Q: What surface does this nanobody cover on its target, a DUF551 domain-containing protein from Acinetobacter?
Target: MKNTTRTEFLKLMNDNFGYPTDSWKRLKDGDVLPLNAQVMTIGKDDDGYFYHLCYDTFNGVNVFLKNMGVTHWHIVINR
Starting binder: QVQLQESGGGLVQAGGSLRLSCAASERKPDIKYRGWFRQGPGKEREFAAAIRRKKGTEYYADSVKGRFTISRDNDKNTVYLQMNSLKPDDTAVYYCAAVVRRKDGQPRFKFYEYYWGQGTQVTVSS

Predicted complex (target, then binder):
Amino acid sequence: MKNTTRTEFLKLMNDNFGYPTDSWKRLKDGDVLPLNAQVMTIGKDDDGYFYHLCYDTFNGVNVFLKNMGVTHWHIVINR
Amino acid sequence: QVQLQESGGGLVQAGGSLRLSCAASERKPDIKYRGWFRQGPGKEREFAAAIRRKKGTEYYADSVKGRFTISRDNDKNTVYLQMNSLKPDDTAVYYCAAVVRRKDGQPRFKFYEYYWGQGTQVTVSS
């Protein structure tokens, strides 16, 4: 069953990993992904909401992430 | 863990062509995307090309569009990068990449992991 709402997804990201629901940075709002950083990304595709860990950011990764449906990112918290 | 093995790098004259290959070691990984990134001397690593495994949609950086072609052989779990009209600025270590869908105990969400190969050197002489 694929009925998870955006609100439920963000709550689970907070509950499981500690990312406050209002802390995510939008990929298109002038936020520049820091280079050589570890980031968590979130988004939605035809399979539903997703997240992934990007262990090493680099120039141009934002183009790839956007094409995958990534909408927001955050510096990794749970180290 | 997915392991990626690049091959096909080497030295080529400007204007020449080279074909890179990258095989994935995991038997039947749930791969969403395959791709190539590169890092030239004194430069940051940058995106070059990617392909969506299922639909076959291709993505290219502006710097390589029209000269590089990505393709895949899903039966061999291998991705290729055909590089034509090579320029000295294409000199770089080329890294194969895969985006793999994983399970993480959260069945309502999709977890993806990025994997990179060790890189293969491409040197374009003038």

A: It covers an aromatic-rich strand around Y51, an acidic loop from D45 to D47, and helical patches around L12 and F64. Numbering is sequential along each chain, with no antibody scheme. All structures and binding effects here are computed rather than measured, and may be mistaken.

Q: Binder Q106 grazes target N16, and F111 rests on target Y51, both from CDR3. Are Q106→Y and F111→M together bad news for binding?

A: The prediction is neutral, so the start remains the working design. Y106 lies against target N16 and F17, and M111 still meets Y51. The added contact brings no net gain.

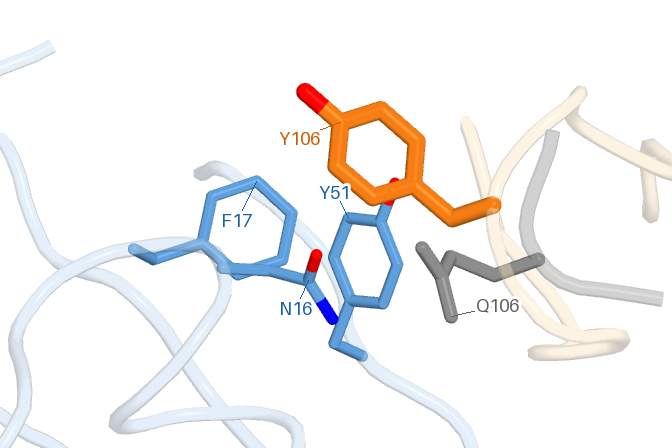
Q106→Y near target N16, F17 and Y51, with the old side chain gray, the new one orange and target residues blue. Dashes in these pictures mark polar contacts in a single prediction; the text counts only contacts that most of the models share.

Q: Binder Y114, in CDR3, contacts target H52, F64, L65 and M68. What happens with Y114→L?

A: Predicted binding stays put, and the replacement is dropped. Leucine only brushes H52 and F64, while binder Y33 gains a hydrogen bond to M68's backbone. The large ring seems dispensable.

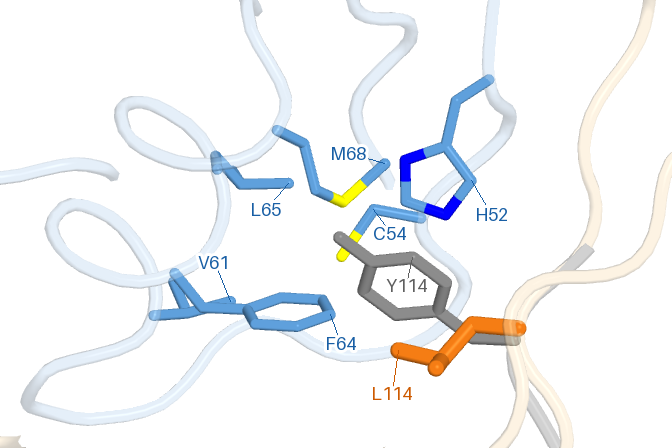
Y114→L near target H52, F64, L65 and M68.

Q: Binder R101 barely reaches target D47, and Y114 has those same neighbors. R101→K with Y114→F: keep or toss?

A: Expected binding is about level, so the working design stands. K101 forms a salt bridge with D47, and F114 keeps H52, F64 and M68. Binder Y33 again bonds to M68's backbone, but D104 loses its hydrogen bond to target Y51. Gains and losses may cancel.

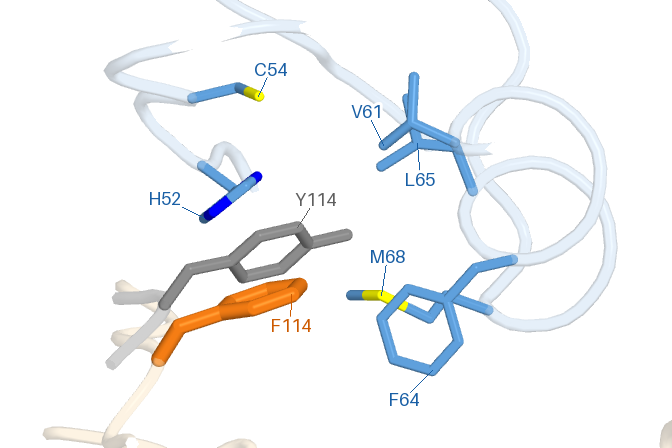
Y114→F near target H52, F64 and M68.

Q: Binder F109, in CDR3, sits against target F9, L12, Y49 and Y51. Is the F109→T candidate tighter or looser?

A: Tighter, as modelled, and it becomes the working design. Threonine retains F9, L12 and Y51, while binder R108 trades its salt bridge with target E8 for contact with L12. A smaller, partly polar residue may let the loop settle better against this helix.

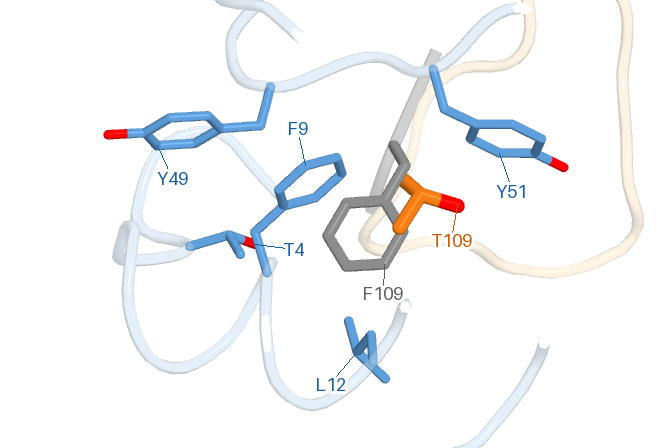
F109→T near target F9, L12, Y49 and Y51.

Q: Binder K110 touches target D47 and F50, hydrogen bonds to D47's backbone, and pairs backbones with Y49 and Y51. Y112 hydrogen bonds to target D45, touches F50 and also pairs with Y51. How do K110→P and Y112→F affect affinity?

A: Computed affinity decreases, so both are discarded. Proline has no backbone NH to donate, and the Y49 pairing goes, along with the D47 bond. F112 adds contact with target H52 and M68 but cannot bond to D45. Either replacement could be responsible.

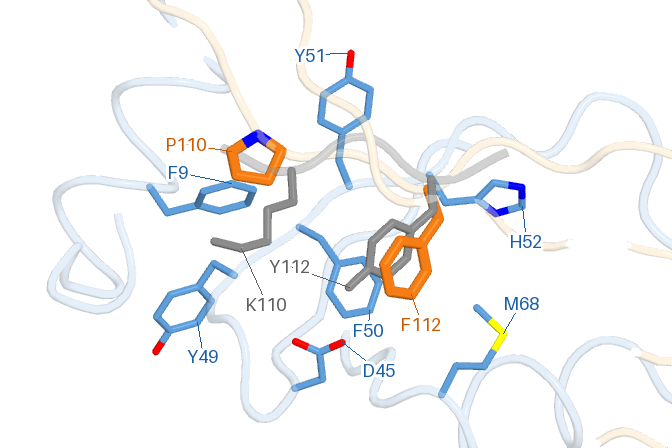
K110→P and Y112→F near target D45, Y49, F50 and Y51.

Q: What does Y112→F alone do, given that tyrosine's bond to target D45?

A: It lowers predicted affinity and is set aside. The ring touches target F50 and H52, and the backbone still pairs with Y51. But the D45 bond disappears, as does binder K110's bond to D47's backbone. The hydroxyl probably helps anchor CDR3 to the acidic loop.

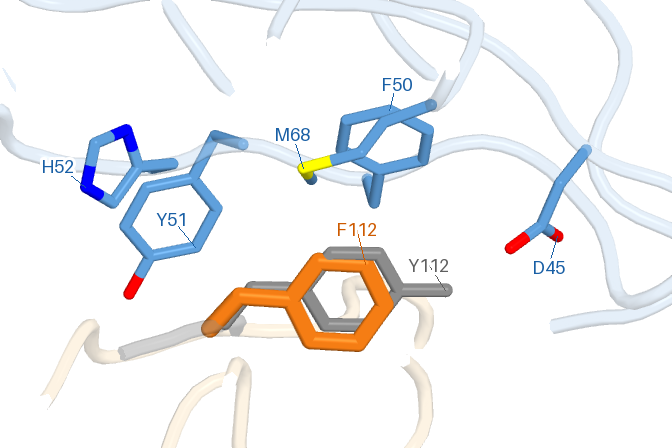
Y112→F near target D45, F50, Y51 and H52.

Q: Binder Q106 skims target N16, while Y112 engages D45, F50 and Y51. Do Q106→W and Y112→L spell trouble?

A: Yes, binding is predicted to suffer, and neither stays. The candidate cannot be placed reliably on the target, so its contacts are unknown. Losing the tyrosine is a plausible cause, though tryptophan may contribute.

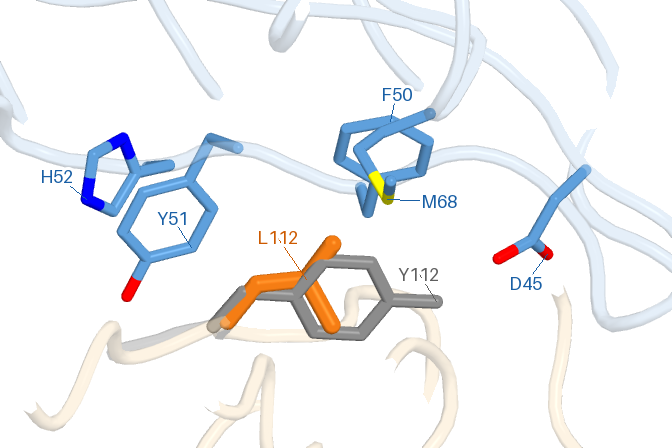
Y112→L near target D45, F50 and Y51.

Q: Binder Y59, in CDR2, leans on target N67. Suppose Y59→D goes in?

A: Modelled binding holds steady, and tyrosine stays. Aspartate hydrogen bonds to N67, but binder R52 and K55 lose salt bridges to target D46, possibly offsetting that gain.

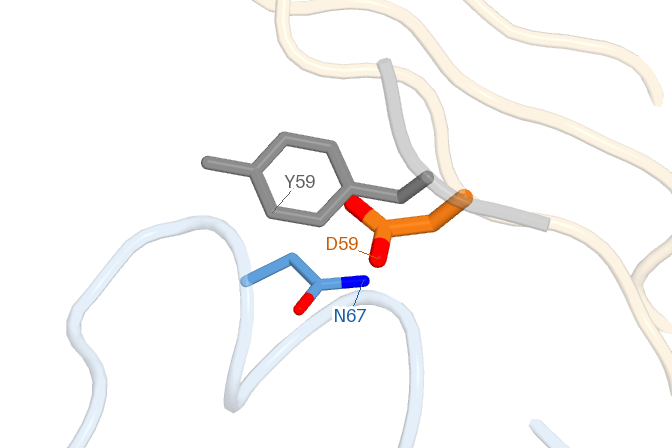
Y59→D beside target N67.

Q: Binder Y112 holds target D45, F50 and Y51, and Y114 touches H52, F64 and L65. Keep or toss Y112→K with Y114→L?

A: Toss; predicted binding worsens. K112 forms a salt bridge with D45, touches F50 and M68, and keeps the backbone pairing, while L114 retains only F64. Since Y114→L was neutral earlier, suspicion falls on position 112, where reaching D45 without a ring may not suffice.

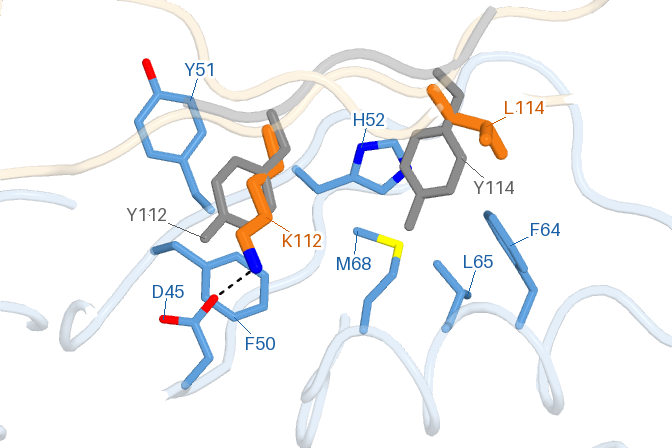
Y112→K and Y114→L near target D45, F50, H52 and F64.

Q: Binder P107, in CDR3, hardly touches target M1. Does P107→L bind more tightly or more loosely?

A: More loosely, by prediction, so proline stays. Leucine reaches target N16 and F17, and salt bridges appear at the acidic loop, but binder R108 and T109 both leave target L12. Proline's rigidity may hold the loop in a useful shape.

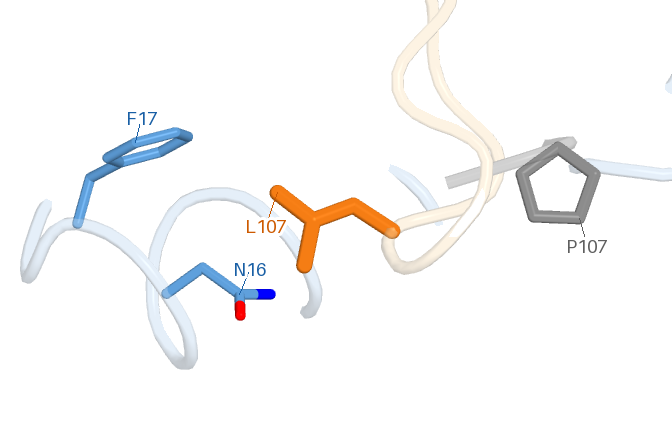
P107→L near target N16 and F17, with the old binder laid onto the new pose.

Q: Binder Y33, in CDR1, touches target M68 and hydrogen bonds to N67's backbone. Y114 contacts target H52, F64 and L65. What is the effect of Y33→M with Y114→K?

A: Predicted affinity increases greatly, making this the working design. M33 nestles against F64, N67 and M68. K114 keeps H52 and F64 and adds a salt bridge to target D56, while binder K32 shifts from target D47 to D45 and M68. Flexible methionine may suit the hydrophobic patch, and lysine its acidic rim, but their contributions cannot be separated.

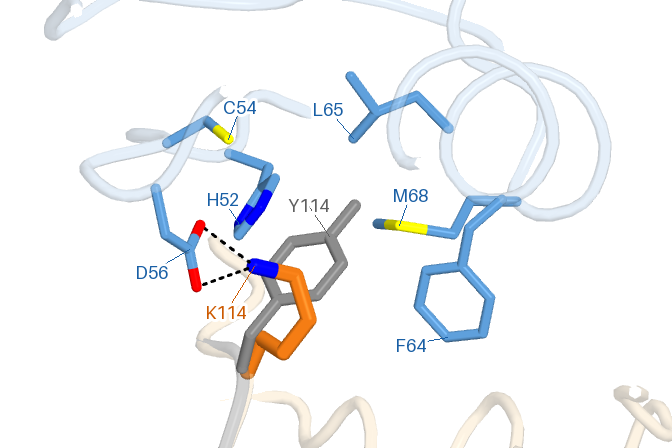
Y114→K near target H52, D56 and F64.

Q: Binder T109 now rests on target L12 and Y51. What does T109→V do to affinity?

A: It lowers the computed affinity, so threonine remains. Valine, nearly the same shape, keeps both contacts and adds target F9. The contacts do not explain the loss, though threonine outperforming both valine and phenylalanine suggests its polarity matters.

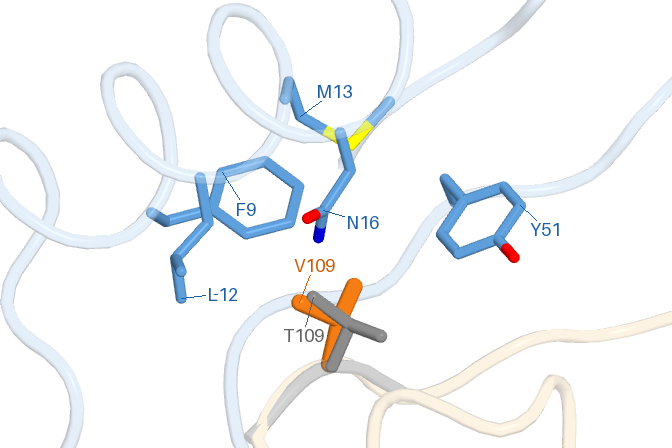
T109→V near target F9, L12 and Y51.

Q: Binder K32 forms a salt bridge with target D45, touches M68 and bonds to its backbone. Y59 lies on target N67. Are K32→L and Y59→N bad news?

A: No, the predicted effect is neutral, and the working design is unchanged. L32 keeps only the M68 contact, while N59 adds a hydrogen bond to N67. Either K32's polar contacts matter little or the new bond compensates.

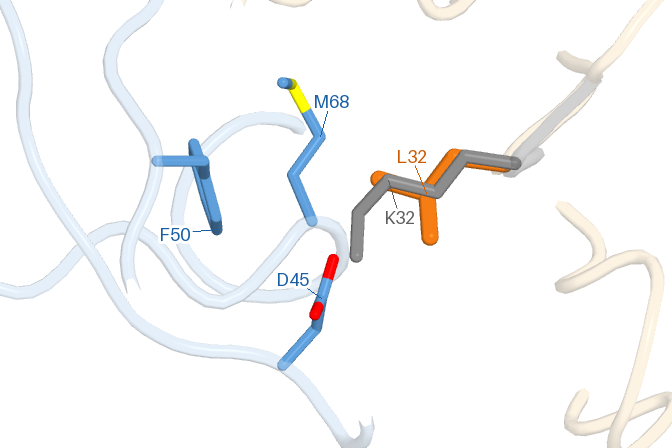
K32→L near target D45, F50 and M68.

Q: Binder V99, in CDR3, contacts target F64 and M68. What happens with V99→I?

A: Expected binding increases, and isoleucine joins the working design. It meets the same residues, and its extra carbon probably fills the space better. Binder K32 also returns to target D47, and R52 bonds to M68's backbone.

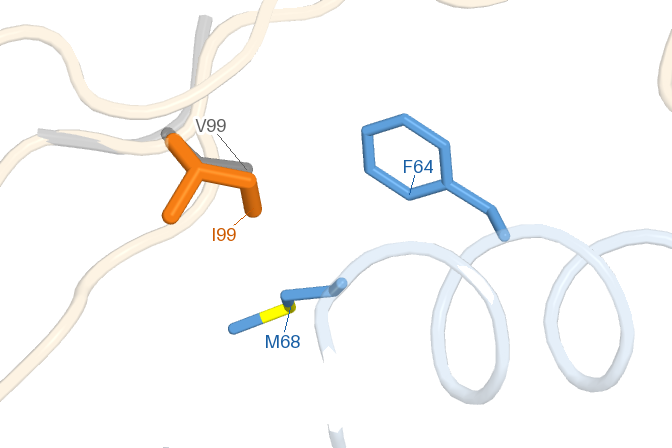
V99→I against target F64 and M68.

Q: Binder A50, in CDR2, touches target F64, and D104, in CDR3, rests on and hydrogen bonds to target Y51. A50→Q with D104→T: keep or toss?

A: Keep; modelled binding improves, and both enter the working design. Q50 lies along F64 and N67, hydrogen bonding to the former's backbone and to N67 itself. T104 preserves the Y51 bond. Glutamine's reach is an attractive explanation, but shedding a negative charge near an acidic target could also help.

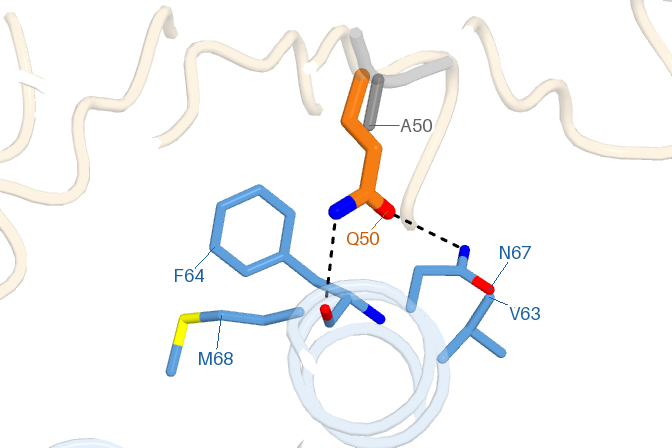
A50→Q near target V63, F64, N67 and M68.

Q: Binder I99 sits on target F64 and M68. Y112 bonds to target D45, touches F50, and makes backbone bonds with Y51 and H52. Do I99→L and Y112→H give a tighter or looser candidate?

A: Much looser, in the prediction, so both are rejected. L99 loses F64, H112 loses D45, and binder T104 no longer bonds to Y51. Leucine's different branching and histidine's shorter reach may both contribute.

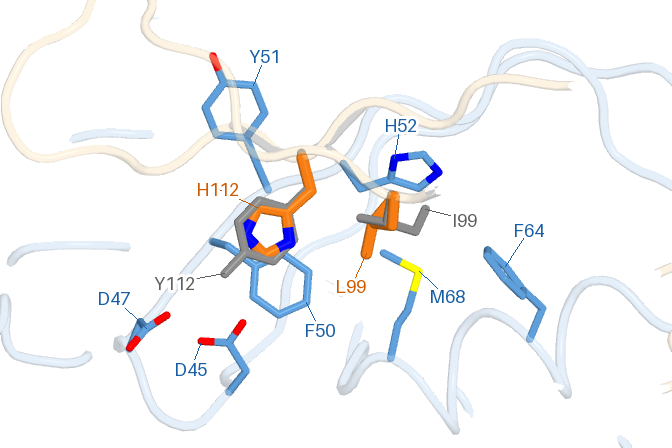
Y112→H and I99→L near target D45, F50, F64 and M68.

Q: Which design comes out best overall?

A: The one carrying Y33→M, A50→Q, V99→I, D104→T, F109→T and Y114→K. It is predicted to bind far better than the start, with a confidently modelled interface.
Final binder: QVQLQESGGGLVQAGGSLRLSCAASERKPDIKMRGWFRQGPGKEREFAAQIRRKKGTEYYADSVKGRFTISRDNDKNTVYLQMNSLKPDDTAVYYCAAIVRRKTGQPRTKFYEKYWGQGTQVTVSS

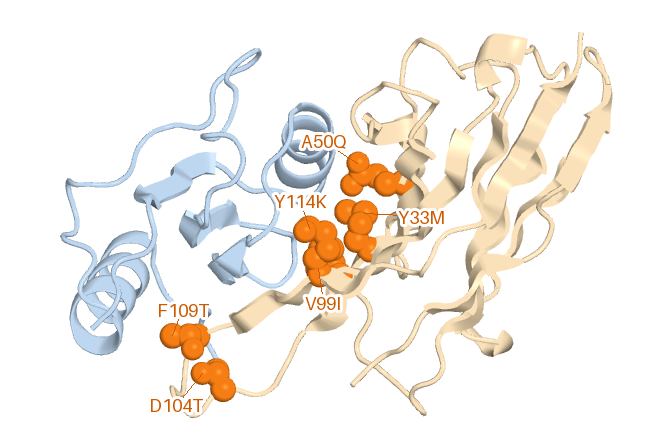
The final complex, with the target pale blue, the binder pale orange and side chains that differ from the start as orange spheres.

Q: What does this target want from a binder?

A: The predictions favor a CDR3 whose backbone pairs with target Y51 through binder positions 110 and 112, with tyrosine at 112 covering target F50 and bonding to D45. Beside it, they favor proline at 107 and small, polar threonine at 109 against target L12.

Target F64 and M68 suit hydrophobic side chains: binder I99 and M33, with framework F37 and F47 also on F64. Around that patch, the favored design has polar partners, binder Q50 for target N67 and K114 for target D56, though each arrived with another replacement. Binder position 59 appears tolerant.

The predictions argue against replacing binder Y112 or P107, or putting a purely hydrophobic residue at 109. An added salt bridge or contact is no assurance of better predicted binding, especially when it displaces existing ones.